# Nanobody variants against an Acinetobacter DUF488 family protein

Target, a DUF488 family protein from Acinetobacter: MQIQIKRAYSPVTAEDGLRILVDRLWPRGIKKQDAKIDLWPKEITPSTVLRQSYHQDLIGWEEFRAKYLLELMQHPETLAELRRLGQQNNISLITAAKNTSQNHAVVLKHYLEHPEEENT

Starting nanobody, numbered sequentially along the chain: QWQLVESGGGLVQAGGSLRLSCTASGFSSSSYIMGWYRQTAGNEREWVAFIKPDGGTNYADSVKGRFTISRDNAKNTVYLQMNSLKPEDTAVYYCATFEHDSVLKRSWGQGTPVTVSS

Every structure and binding outcome described here is computed rather than measured.

## CDR1, CDR2 and CDR3

Q: Could you check whether lysine in place of the binder's Pro53 gives the target a stronger partner?

A: No, it is predicted to give a weaker one, so the starting design remains the incumbent, the best so far. Pro53 in CDR2 has no stable target contact, and the lysine variant cannot be placed reliably on the target. The contacts leave this loss unexplained.

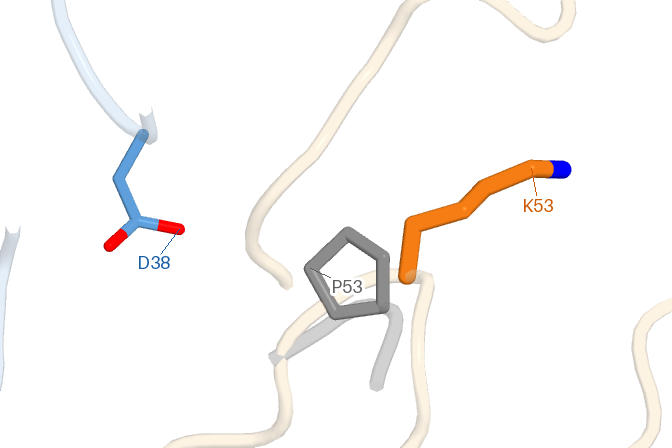
Lysine in place of Pro53 near target Asp38, with the old side chain gray, the new one orange and target residues blue. Dashes in these pictures mark polar contacts in a single prediction; the text follows the consensus of the predictions, so the two can differ.

Q: If I introduce valine in place of Phe50 and asparagine in place of Arg106, does binding go down?

A: Yes, predicted binding drops. Phe50 in CDR2 rests against target Leu18 and Asn89, while Arg106 in CDR3 forms a salt bridge with target Glu81. The variant has no dependable binding arrangement. Lost bulk, lost charge or both could be responsible.

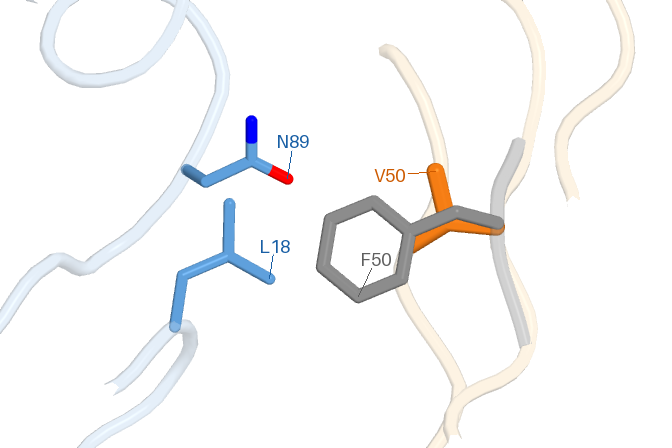
Valine in place of Phe50, overlaid on the incumbent's pose beside target Leu18 and Asn89.

Q: Would you expect tyrosine in place of Ile33 to help this binder engage the target?

A: No, it is expected to hinder engagement. Ile33 in CDR1 lies against target Asp38 and Leu39, and with tyrosine the binder's placement becomes uncertain. A rigid aromatic ring may fit this spot poorly.

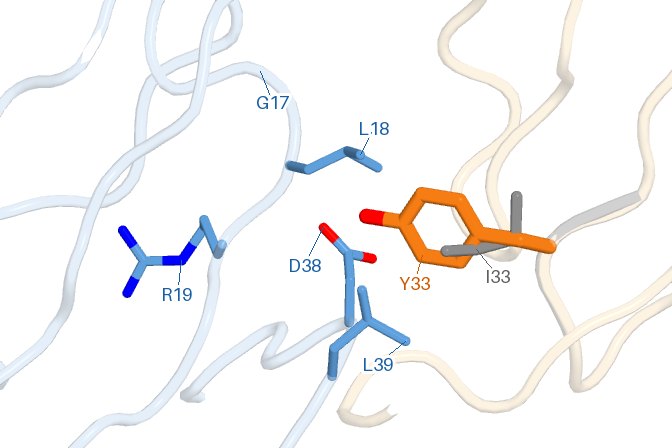
Tyrosine in place of Ile33, overlaid on the incumbent's pose near target Leu18, Asp38 and Leu39.

Q: What is lysine in place of Arg106 likely to do to binding?

A: Enhance it, the prediction says, and this variant becomes the incumbent. Arginine pairs with target Glu81 but sits near the positive target Arg84. Lysine keeps the salt bridge without that close approach, which may ease repulsion in this setting. The binder's Phe50 also gains contact with target Leu85.

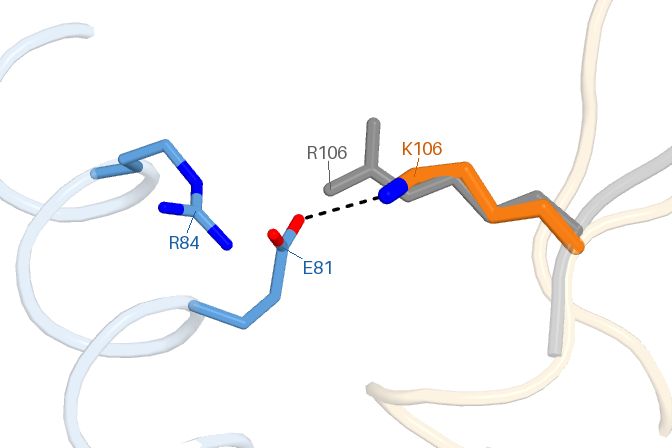
Lysine in place of Arg106, with target Glu81 and Arg84.

Q: Would proline in place of Lys105 be a gain or a loss for binding?

A: A large predicted loss, so the incumbent stays. Lys105 in CDR3 makes no lasting target contact, and the variant yields no trustworthy complex. The contacts offer no explanation, though proline restricts the backbone and might reshape the loop.

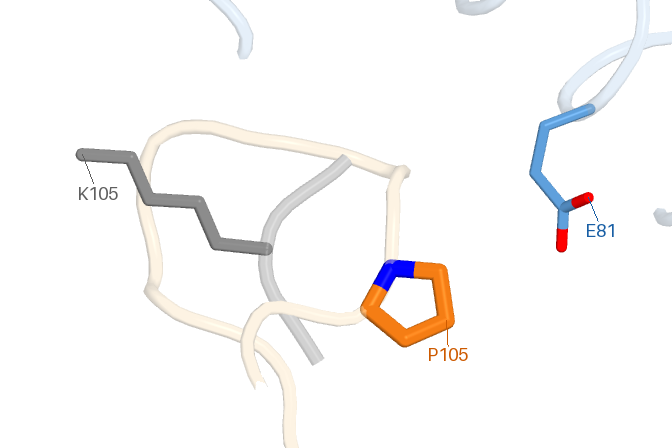
Proline in place of Lys105, near target Glu81.

Q: Should I expect leucine in place of Asn58 to boost binding?

A: Yes, a boost is predicted, and Leu58 joins Lys106 in the incumbent. This CDR2 position trades a hydrogen bond to target Asn89 for packing against target Gly17 and Leu18. Covering that nonpolar patch plausibly outweighs losing both the bond and a contact between the binder's Phe98 and target Leu85.

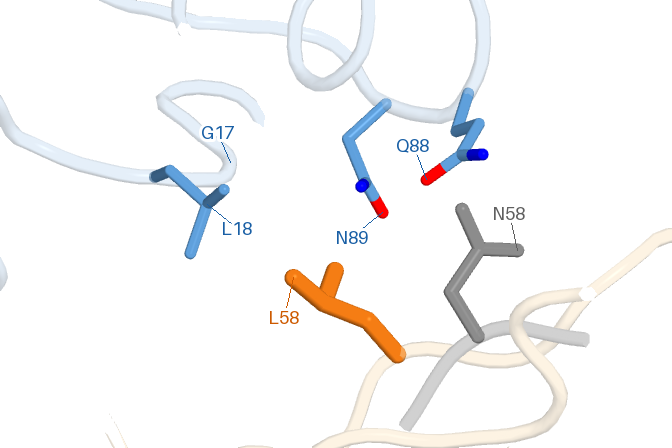
Leucine in place of Asn58, with target Gly17, Leu18, Gln88 and Asn89.

## CDR3 beside target Leu39 and Glu81

Q: Does leucine in place of Phe98 give the target a stronger partner than the incumbent?

A: No, a roughly equivalent one by prediction, so it is not kept. Phe98 touches target Leu39, whereas leucine finds no consistent contact. The backbone hydrogen bond with target Trp40 passes from the binder's Asp101 to His100, which also leans on Trp40. Binder Leu104 gains target Glu81 while Val103 loses target Pro41, and these changes may cancel out.

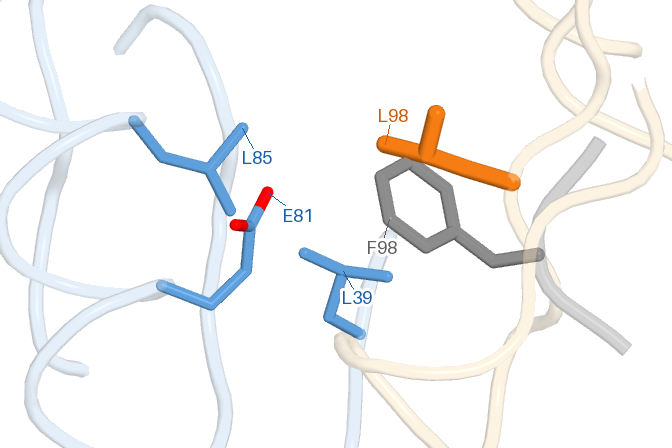
Leucine in place of Phe98, with target Leu39, Glu81 and Leu85.

Q: So if I put arginine back in place of Lys106, does binding go down?

A: No, modelled binding holds about steady, and the incumbent keeps lysine. Both side chains form the salt bridge with target Glu81. With Leu58 present, arginine shows no close approach to target Arg84, which may be why lysine's earlier advantage disappears.

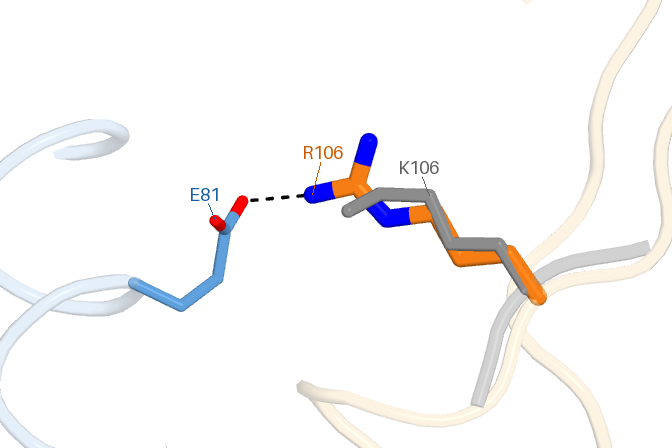
Arginine in place of Lys106, with target Glu81.

## The surface around target Leu18 and Asp38

Q: Would you expect leucine in place of Lys52 to help engagement?

A: No, it is predicted to hinder engagement severely. Lys52 in CDR2 hydrogen-bonds to the backbone of target Gly17, lies along target Asp38 and forms a salt bridge with it. Leucine can supply neither polar interaction, which probably explains why no convincing complex emerges.

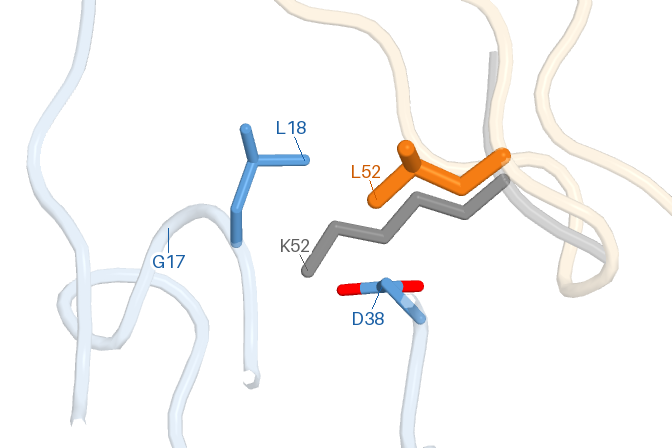
Leucine in place of Lys52, with target Gly17, Leu18 and Asp38.

Q: What is isoleucine in place of Phe50 likely to do to binding?

A: It is expected to diminish it. The phenylalanine ring presses against target Leu18 and Leu85, which isoleucine only grazes. The binder's Tyr59 gains a backbone hydrogen bond to target Asn89, but this apparently cannot make up for the shorter reach.

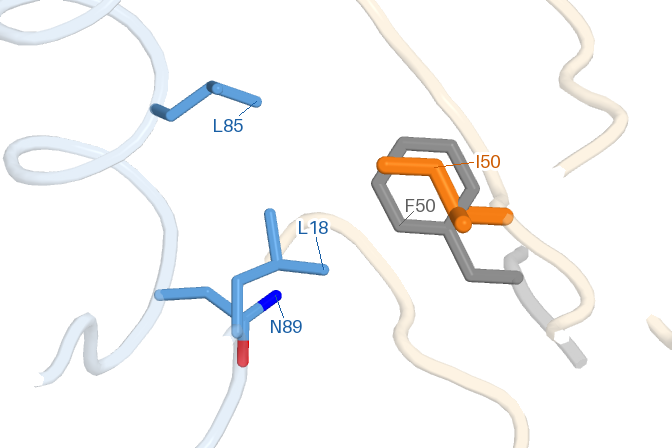
Isoleucine in place of Phe50, with target Leu18, Leu85 and Asn89.

Q: On the present incumbent, would tyrosine in place of Ile33 be a gain or a loss?

A: A large computed loss. Ile33 now sits against target Asp38, and tyrosine again leaves the binder without a reliable placement. A loss in both backgrounds supports the inference that the ring is hard to accommodate.

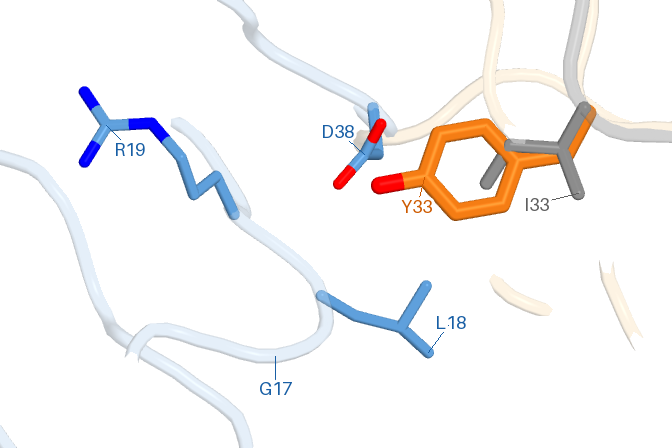
Tyrosine in place of Ile33, overlaid on the incumbent's pose near target Gly17, Leu18, Arg19 and Asp38.

## CDR3 and the neighboring loops

Q: Should I expect valine in place of Phe50, together with isoleucine in place of Leu104, to boost binding?

A: No, a steep decline is predicted. Valine loses the ring's contacts with target Leu18 and Leu85, while Ile104 in CDR3 keeps target Glu77 but loses Thr78. The binder shifts: target Glu81 pairs with its Lys105 instead of Lys106, and target Trp40 bonds to its His100 instead of Asp101. The result fits a need for bulk at position 50, but neither mutation is tested alone.

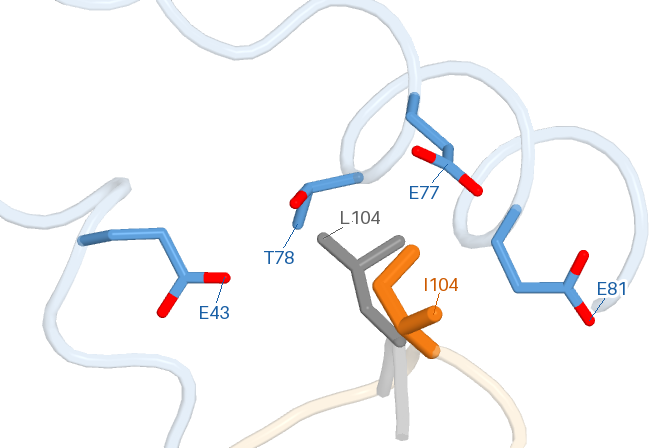
Isoleucine in place of Leu104, with target Glu43, Glu77, Thr78 and Glu81.

Q: Could you check whether proline in place of Lys105 makes a stronger partner than the present incumbent?

A: Yes, it is predicted to be stronger, and it becomes the incumbent. Neither residue holds a target contact, but the binder repositions. Its Ile33 meets target Leu39, framework Trp47 meets target Leu85, and framework Tyr37 hydrogen-bonds to target Glu81. It gives up Phe98's contact with target Leu39, Asp101's backbone bond with target Trp40 and Lys106's salt bridge.

Proline therefore seems to act indirectly, through loop shape. The same mutation fares far worse in the earlier background, which differs only in having Asn58, so one position's effect can depend on another.

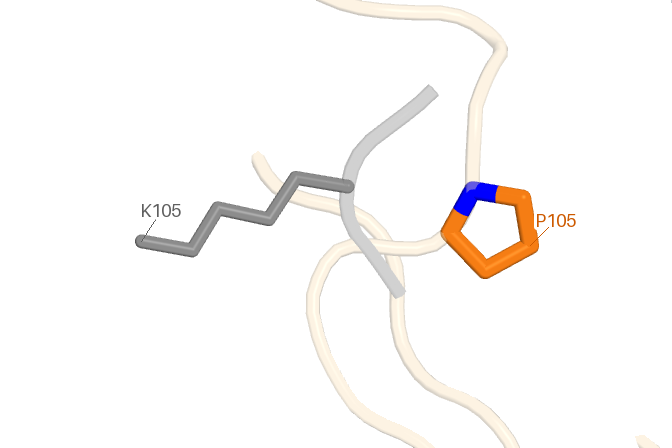
Proline in place of Lys105, with no target residue near enough to draw.

Q: If I introduce asparagine in place of Leu58 and leucine in place of His100, does binding go down?

A: Yes, computed binding drops. Leu58 fits against target Gly17 and Leu18, whereas asparagine merely brushes target Ala14, Gly17 and Asn89. Leu100 in CDR3 keeps the backbone bond with target Trp40 and adds packing against it and Leu39. The binder's Asp54 gains a salt bridge with target Lys36, while Ile33 loses target Leu39. Weaker packing at position 58 would fit the earlier comparison, though this pair does not separate the effects.

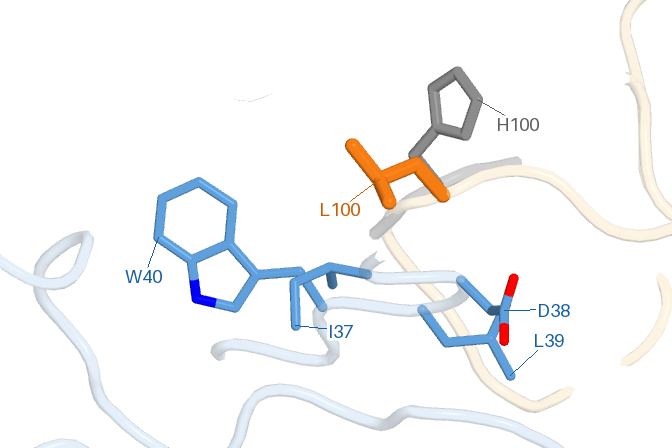
Leucine in place of His100, with target Ile37, Asp38, Leu39 and Trp40.

Q: Would you expect threonine in place of Asp101 to help the binder engage?

A: No, it is predicted to hinder engagement. Either residue at this CDR3 position only skims target Trp40, Pro41 and Lys42, so the contacts do not account for the decline.

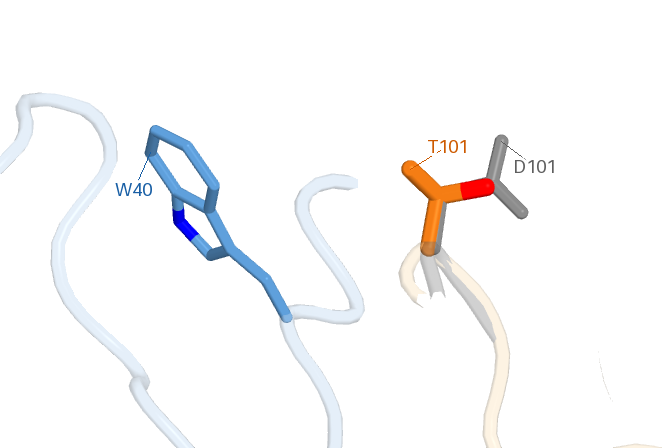
Threonine in place of Asp101, with target Trp40.

Q: What are methionine in place of Ile33 and leucine in place of Phe98 likely to do to binding?

A: They are predicted to enhance it, and both are kept. Met33 retains target Leu39 and exchanges target Asp38 for Leu18. Leu98 settles against target Leu39, which Phe98 scarcely reaches in the incumbent. Binder Asp54 gains a salt bridge with target Lys36 and Val103 reaches target Leu85, while Tyr37 and Lys52 lose their hydrogen bonds to target Glu81 and Gly17.

Flexible, nonaromatic side chains may fit these target leucines better. Neither mutation earns the credit alone, since Leu98's neutral result comes from a different background.

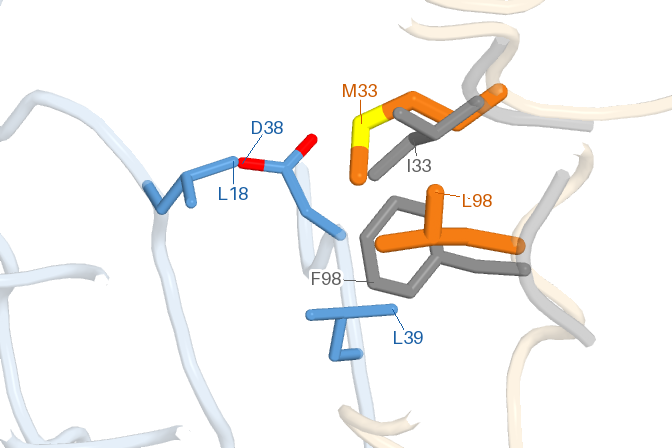
Methionine in place of Ile33 and leucine in place of Phe98, with target Leu18, Asp38 and Leu39.

## The whole interface

This variant is the overall best, with predicted binding far better than the start's. It carries Met33, Leu58, Leu98, Pro105 and Lys106, and its interface is modelled with confidence.

Final sequence: QWQLVESGGGLVQAGGSLRLSCTASGFSSSSYMMGWYRQTAGNEREWVAFIKPDGGTLYADSVKGRFTISRDNAKNTVYLQMNSLKPEDTAVYYCATLEHDSVLPKSWGQGTPVTVSS

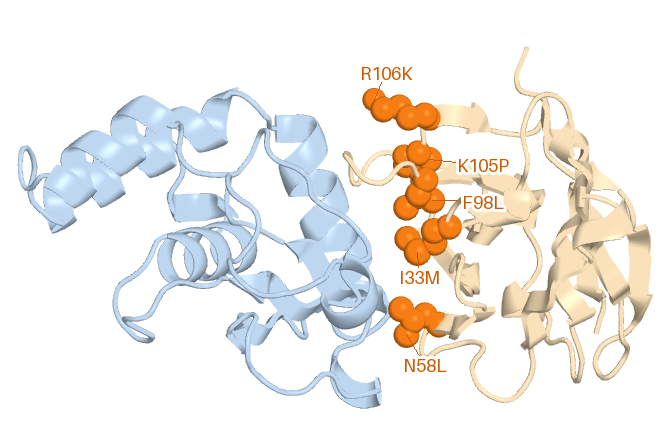
The final complex, with the target pale blue, the binder pale orange and side chains that differ from the start as orange spheres.

The predictions favor nonpolar cover for target Leu18, Leu39 and Leu85. On the binder, that means a large ring at Phe50, leucine at 58, and methionine at 33 paired with leucine at 98. Trp47, Val103 and Leu104 extend the packing along the target helix.

Around this patch they favor complementary charge, most clearly binder Lys52 against target Asp38. The final model also pairs binder Asp54 with target Lys36 and binder Glu44 with target Arg84, although neither position is varied. The backbones of binder Tyr59, Asp61 and His100 hydrogen-bond to target Asn89, Gln88 and Trp40, respectively.

The predictions argue against tyrosine at binder position 33, smaller branched residues at 50, leucine at 52, lysine at 53 and threonine at 101. Lysine at 106 matches or beats arginine, and proline at 105 is favored only once Leu58 is present.